Biochemist: The target is a nuclease from Alphaproteobacteria: MIALTLIVCLNAAPANCQSENVAFDGSIMQCAMFGQAAAIQHLQGRPKWHLKRYRCDTRRLTDA

The starting antibody Fv, numbered sequentially along each chain, is: VH: EVQLQQSGPELVKPGASVKMSCKASGYTFTDYSIHWVKQKPGQGLEWIGYIDPYNDDIKYNEKFKGKATLTSDKSSSTAYMELSSLASEDSAVYYCARLLYGENDHYWGQGTLVTVSA VL: NIMMTQSPSSLAVSAGEKVTMSCKSSQSVFFKMLKKNVLAWYQQKPGQSPKLLIYWASIRDSGVPDRFTGSGSGTDFTLTISSVQAEDLAVYYCHQVLNELTFGGGTKLEIK

In silico complex, binder last:
Amino acid sequence: MIALTLIVCLNAAPANCQSENVAFDGSIMQCAMFGQAAAIQHLQGRPKWHLKRYRCDTRRLTDA
Amino acid sequence: EVQLQQSGPELVKPGASVKMSCKASGYTFTDYSIHWVKQKPGQGLEWIGYIDPYNDDIKYNEKFKGKATLTSDKSSSTAYMELSSLASEDSAVYYCARLLYGENDHYWGQGTLVTVSA
Amino acid sequence: NIMMTQSPSSLAVSAGEKVTMSCKSSQSVFFKMLKKNVLAWYQQKPGQSPKLLIYWASIRDSGVPDRFTGSGSGTDFTLTISSVQAEDLAVYYCHQVLNELTFGGGTKLEIK
Repeated sequence: MIALTLIVCLNAAPANCQSENVAFDGSIMQCAMFGQAAAIQHLQGRPKWHLKRYRCDTRRLTDA
Repeated sequence: EVQLQQSGPELVKPGASVKMSCKASGYTFTDYSIHWVKQKPGQGLEWIGYIDPYNDDIKYNEKFKGKATLTSDKSSSTAYMELSSLASEDSAVYYCARLLYGENDHYWGQGTLVTVSA
Repeated sequence: NIMMTQSPSSLAVSAGEKVTMSCKSSQSVFFKMLKKNVLAWYQQKPGQSPKLLIYWASIRDSGVPDRFTGSGSGTDFTLTISSVQAEDLAVYYCHQVLNELTFGGGTKLEIK
């Protein structure tokens, strides 16, 4: 599992952002290529937020 | 605008090494991985590997292990690839690319032509 | 590795004609986490870098004309150009990213 770290921000207040971790079930290369698509899928149902950035990290995936 | 500017063409002799560059601009360099792709004249595309400049995490296609060495320099926003022990089969155009699948978020450099000539 | 086979290797058609080209993979390119076939089509015009046309097998990249249609699933995929334009002169590559990046050998399209 790869730790997919998202920075997500409010559409109405784009300076208001938070960091969210999502488990990515795939390789680090798949995360590099498809991490944005996984992030968009994670944000379904949250129309007030948009993805600013994502990062794939093999060193940081620990159970919450 | 996002750009990947590659170094100029190289004419080299068999057995030599070459190091080419890929300078990124228009985005935060450490936010995205850089992939390298080989294309022999009149032939298809072959993935070499990628580097993540945030932490220098690297993955190679096994075919290119020992042939290609990927590095990056955060201070200059530049990725590098070195090819060693050059032979005629290494003559190709080499691309760097920022590859994401989704909304129009992929960019290719213009390519670096390497010609290995005795 | 997943091998990608494209056919035909080349073809020539008149402007306005419909073109269909095939891409077959040696094993499924379905990515379970995203429930999508991780297959893309690139266009490479002479002297240019590759340009993404289609991703997820069937989704056109932004700015790609709707005459380009990707279809298929599993191991069998097609790219269709409904009414070929002179500017479509290129080599077309399919590629998959499920397990490393592998590319097909290309289909060269010429306009008579």

Structural biologist: All structures and binding effects here are computed rather than measured.

Biochemist: What does light W56F + V97F do?

Structural biologist: The prediction is about level, so the starting design remains the baseline. Light F56 meets target F34 and A37 as tryptophan does, and light F97 keeps valine's contacts with target M33 and F34.

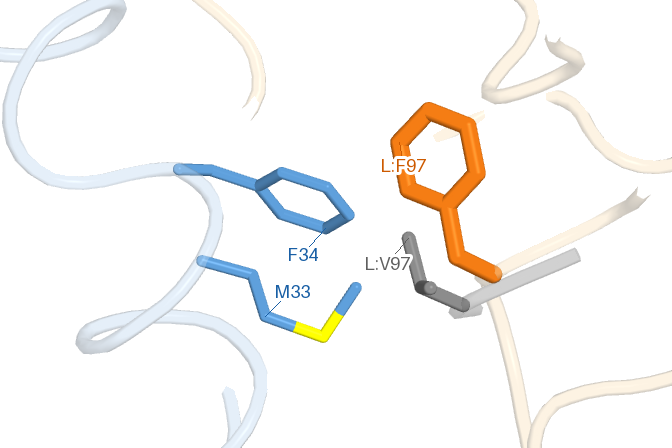
Light V97F beside target M33 and F34, with the old side chain gray, the new one orange and target residues blue. Only one of the repeated predictions is pictured each time, with dashes for its possible hydrogen bonds; only those that persist from model to model count as bonds in the text.

Biochemist: And heavy Y101W + light E100V?

Structural biologist: Predicted binding hardly moves, and neither swap is kept. Either ring at heavy 101 lies against target M33 and F34, with a backbone hydrogen bond to M33. Light 100 only grazes target M29, whether charged or nonpolar.

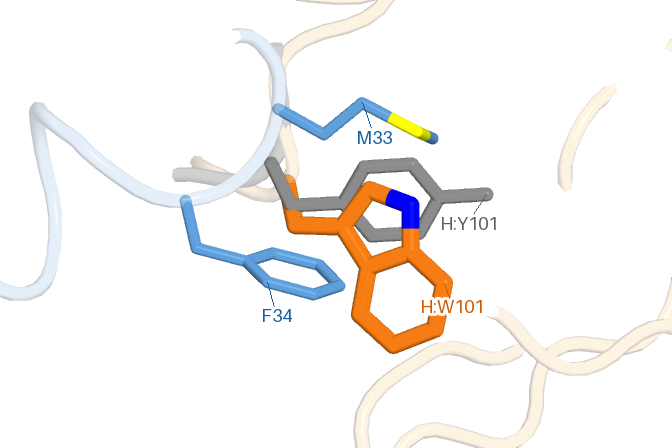
Heavy Y101W with target M33 and F34.

Biochemist: What about heavy Y54P?

Structural biologist: It ties in the prediction, leaving the baseline unchanged. Proline gives up most of tyrosine's contact with target R55, which suggests that this packing contributes little.

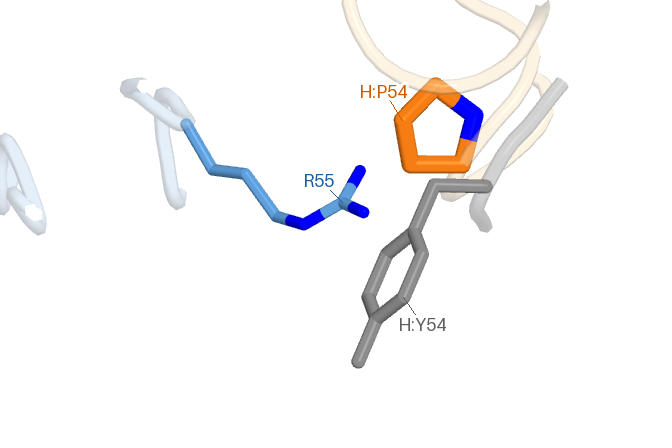
Heavy Y54P beside target R55.

Biochemist: How does heavy Y101W + light V97A fare?

Structural biologist: It comes out far ahead in the prediction and becomes the baseline. Heavy W101 keeps the backbone bond to target M33, while its packing centres on target F34. Light A97 still touches both, and light L101 shifts from target M29 to M33. A larger ring and a smaller side chain may fit better together around this helix. The tryptophan brings no gain in its earlier pairing, but neither swap appears alone, so neither gets sole credit.

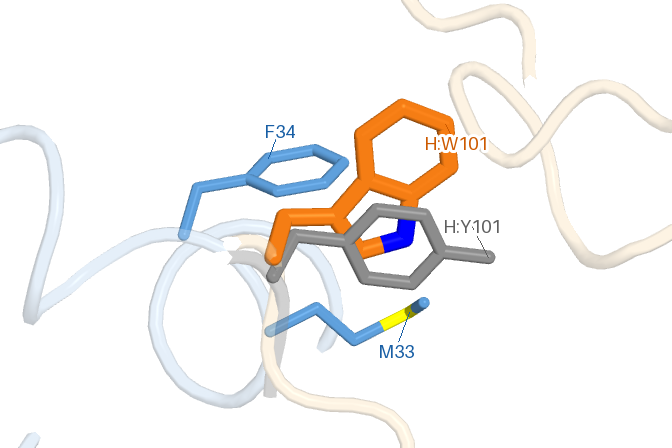
Heavy Y101W next to target M33 and F34.

Biochemist: What happens with heavy L99G + L100R?

Structural biologist: This variant is expected to be a much weaker binder and is dropped. In the baseline, heavy L99 only brushes target M33, but heavy L100 rests against target M33, Q36 and Y54. The variant has no reliable modelled placement, so its contacts are unknown. Arginine may bring charge into a largely nonpolar patch, and glycine may loosen CDR-H3.

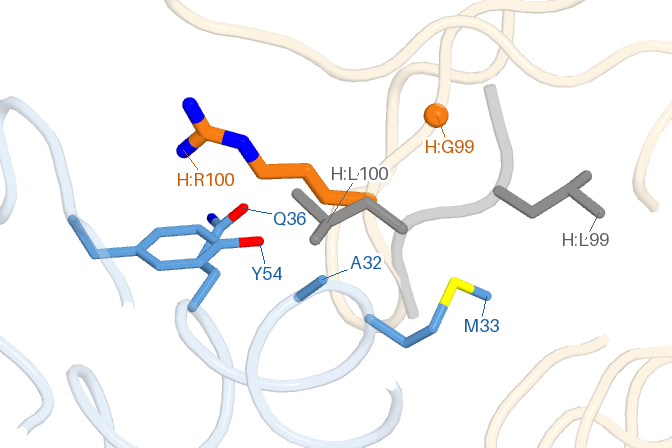
Heavy L99G + L100R with target A32, M33, Q36 and Y54.

Biochemist: And heavy W101F + light M33Y?

Structural biologist: It falls far behind in the prediction, so the baseline stays. The swaps replace the tryptophan on target F34 and the methionine on target F24 and D25. Both new residues are aromatic, but the resulting complex is too uncertain to show which causes the loss, or why.

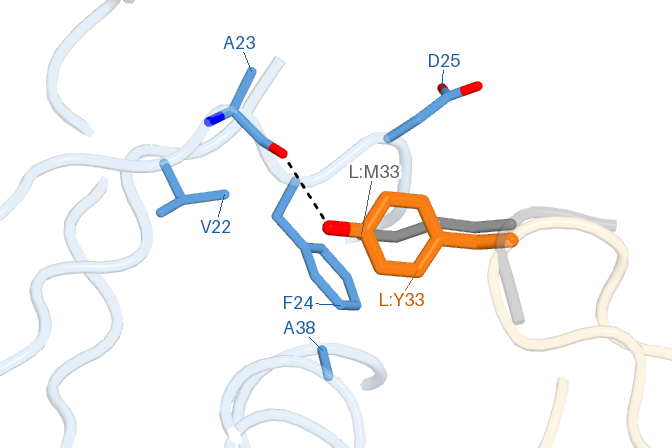
Light M33Y near target F24, D25 and A38.

Biochemist: What does light L101H do?

Structural biologist: Much weaker binding is expected, and the swap is discarded. Leucine sits against target M33, whereas the histidine variant cannot be placed with confidence. A polar ring probably suits that methionine less well than an aliphatic side chain does.

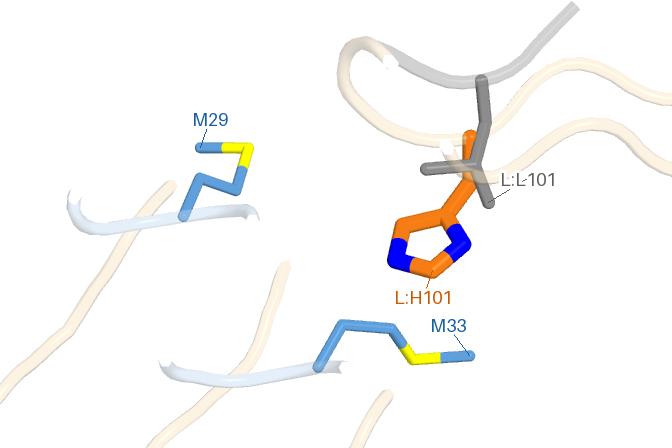
Light L101H with target M29 and M33.

Biochemist: How about heavy Y32R + light L34A?

Structural biologist: The pair comes out far behind in the prediction and is not kept. Heavy Y32 contacts target Y54 in the baseline, and light L34 contacts target A38. Losing ring packing or nonpolar bulk could matter, but there is no dependable new structure to tell.

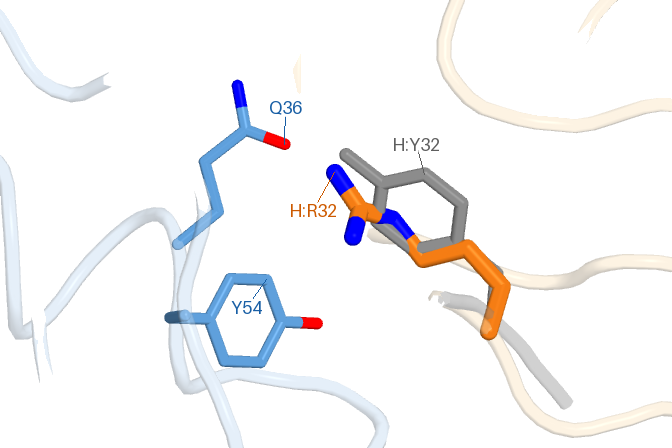
Heavy Y32R with target Q36 and Y54.

Biochemist: And heavy Y54R?

Structural biologist: It is expected to be a stronger binder and becomes the baseline. Arginine lies along target R55 as tyrosine does, and elsewhere the backbone of light M33 gains a hydrogen bond to target Q41. The local contacts don't explain the gain, especially with two positive charges now close together.

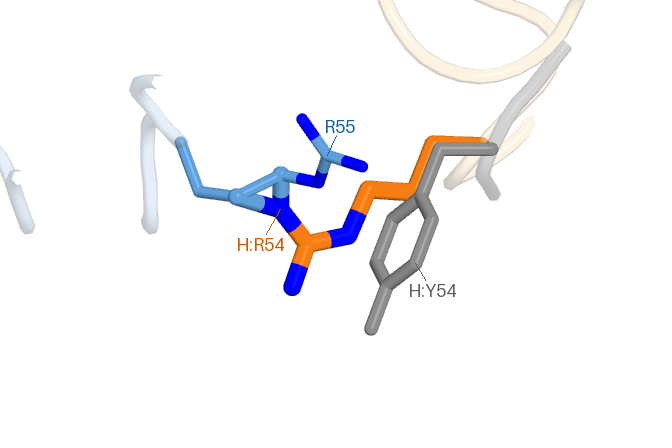
Heavy Y54R beside target R55.

Biochemist: What comes of light F31Y + L98A?

Structural biologist: It comes out behind in the prediction, so both swaps are dropped. Light Y31 keeps the contacts with target F24, Q30 and F34 and adds a hydrogen bond to the backbone of target D25. Light A98 retains the backbone bond to target Q30. Despite other new contacts, heavy L100 leaves target M33 and Q36, and heavy D105 loses its hydrogen bond to target Q36. Those losses may outweigh the gains.

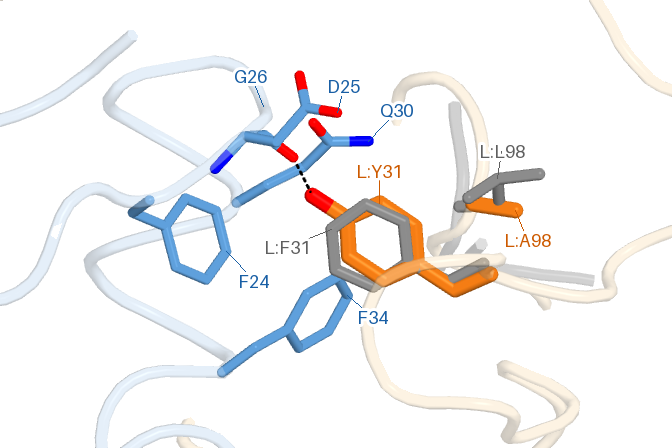
Light F31Y + L98A with target F24, D25, Q30 and F34.

Biochemist: What about heavy D52Y + light M33F?

Structural biologist: This variant comes out ahead in the prediction and is the new baseline. Heavy D52 has no lasting target contact at this stage, whereas tyrosine reaches target I28, A32 and C56 and hydrogen-bonds to the C56 backbone. Light F33 preserves methionine's contacts with target F24, D25 and Q41. Elsewhere, heavy D31 gains a salt bridge to target R53, though contacts with target Q36 are lost. Covering a nonpolar patch with tyrosine is a plausible benefit, but the two swaps share the result.

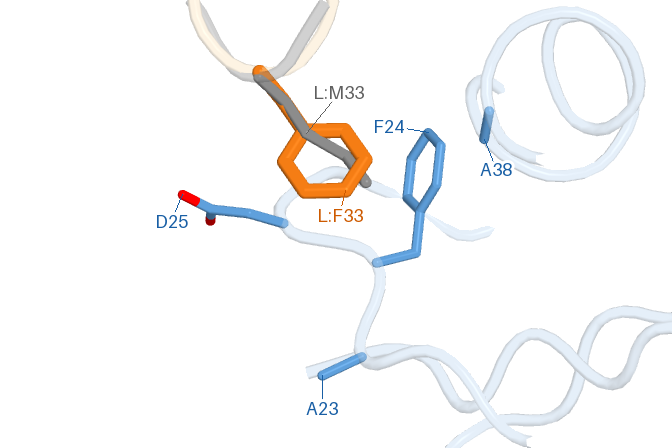
Light M33F with target A23, F24, D25 and A38.

Biochemist: And heavy D31Q + N55I?

Structural biologist: Expected binding is about the same, and the baseline holds. Glutamine gives up the salt bridge to target R53, while isoleucine settles against target I28, which asparagine only skims. The effects may cancel, or both may be small.

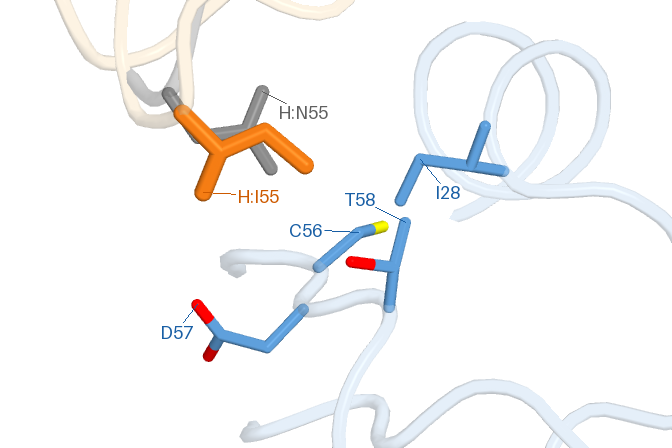
Heavy N55I near target I28, C56 and D57.

Biochemist: What if it is heavy D31Q + R54Y?

Structural biologist: That draws level in the prediction and is not adopted. The salt bridge goes again, while tyrosine removes the like-charge pairing and both packs against and hydrogen-bonds to target R55 and D57.

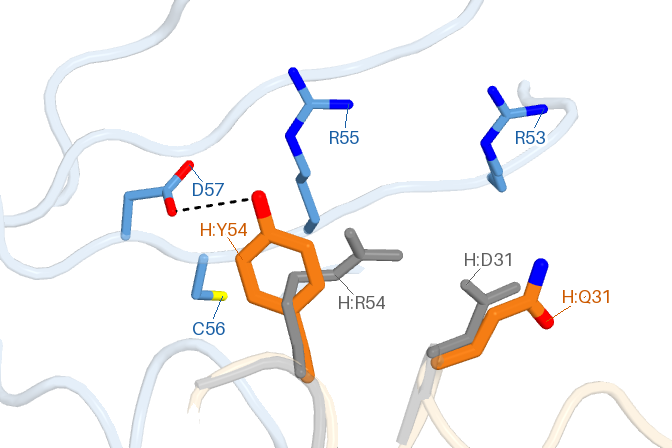
Heavy D31Q + R54Y with target R53, R55 and D57.

Biochemist: And heavy R54Y alone?

Structural biologist: The prediction shows no real difference, so arginine stays. Either side chain lies against target R55, and with tyrosine, heavy D31 gains a salt bridge to that residue. Arginine's earlier advantage seems to depend on its surroundings, which now include heavy Y52.

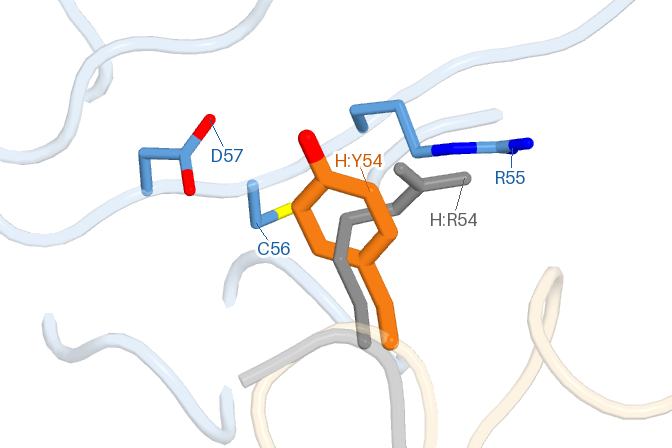
Heavy R54Y with target R55, C56 and D57.

Biochemist: How does heavy Y50L do?

Structural biologist: It is expected to be a weaker binder and is set aside. Leucine still touches target M29, but heavy H35, D57 and L100 lose their contacts with target M29, I28 and Y54, respectively. The tyrosine may help position the surrounding interface.

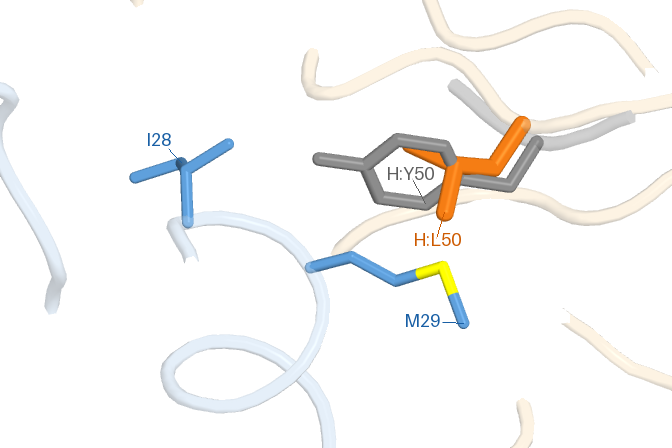
Heavy Y50L with target I28 and M29.

Biochemist: What about heavy D57E?

Structural biologist: Predicted binding is essentially unchanged, so aspartate remains. Glutamate has the same charge and also leans on target I28, with no apparent benefit from its extra length.

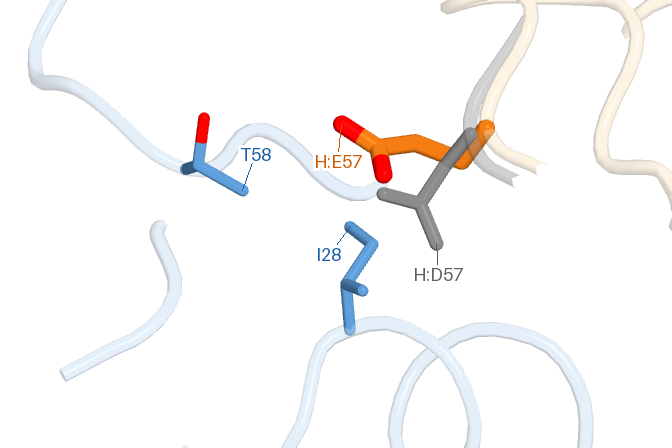
Heavy D57E beside target I28 and T58.

Biochemist: And heavy Y52L?

Structural biologist: It comes out about even in the prediction, and tyrosine stays. Leucine keeps the contact with target I28 but loses A32 and C56, including the hydrogen bond. That bond therefore looks dispensable, and nonpolar contact with target I28 may be enough.

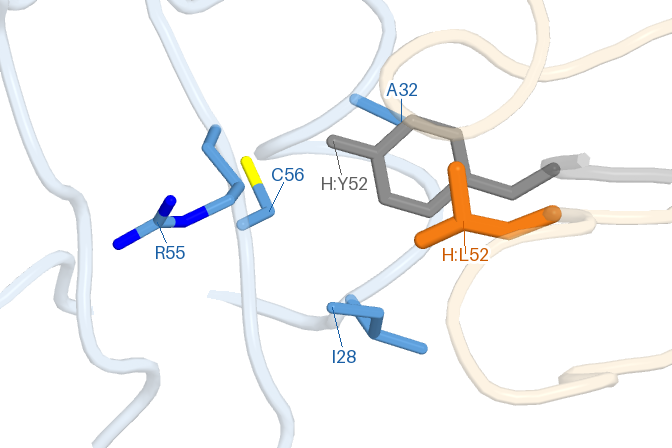
Heavy Y52L with target I28, A32 and C56.

Biochemist: Which design is best overall?

Structural biologist: The one carrying heavy D52Y + Y54R + Y101W and light M33F + V97A. It comes out far ahead of the start in the prediction, with a confidently modelled interface. Its sequence is: VH: EVQLQQSGPELVKPGASVKMSCKASGYTFTDYSIHWVKQKPGQGLEWIGYIYPRNDDIKYNEKFKGKATLTSDKSSSTAYMELSSLASEDSAVYYCARLLWGENDHYWGQGTLVTVSA VL: NIMMTQSPSSLAVSAGEKVTMSCKSSQSVFFKFLKKNVLAWYQQKPGQSPKLLIYWASIRDSGVPDRFTGSGSGTDFTLTISSVQAEDLAVYYCHQALNELTFGGGTKLEIK

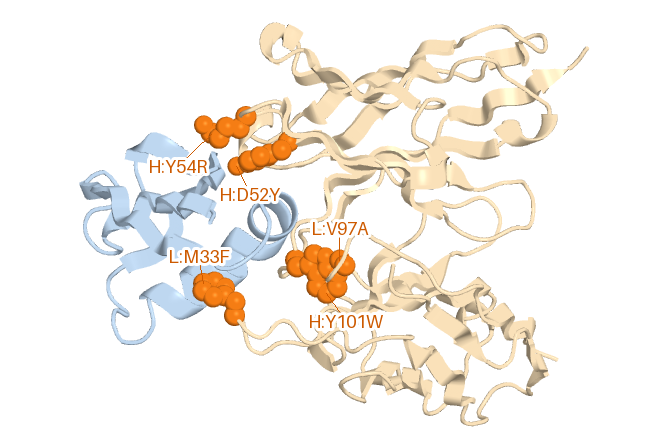
The final complex, with the target pale blue, the binder pale orange and the changed side chains as orange spheres.

Biochemist: So what does this target want from a binder?

Structural biologist: The predictions favor a nonpolar, aromatic surface around the target's helical M29, M33 and F34. Heavy H35, W47 and Y50 meet M29, heavy L100 and light A97 and L101 meet M33, and heavy W101 and light F31, L34, V38 and W56 surround F34. Tryptophan at heavy 101 is favored together with a small residue at light 97. So is tyrosine or leucine at heavy 52, against target I28, in a design with light F33 over target F24. Heavy 31, 54 and 57 appear more tolerant.

The predictions disfavor histidine at light 101 and leucine at heavy 50. They also disfavor, as pairs, heavy L99G + L100R, heavy W101F + light M33Y, heavy Y32R + light L34A, and light F31Y + L98A. Overall, they favor preserving the nonpolar fit over adding hydrogen bonds.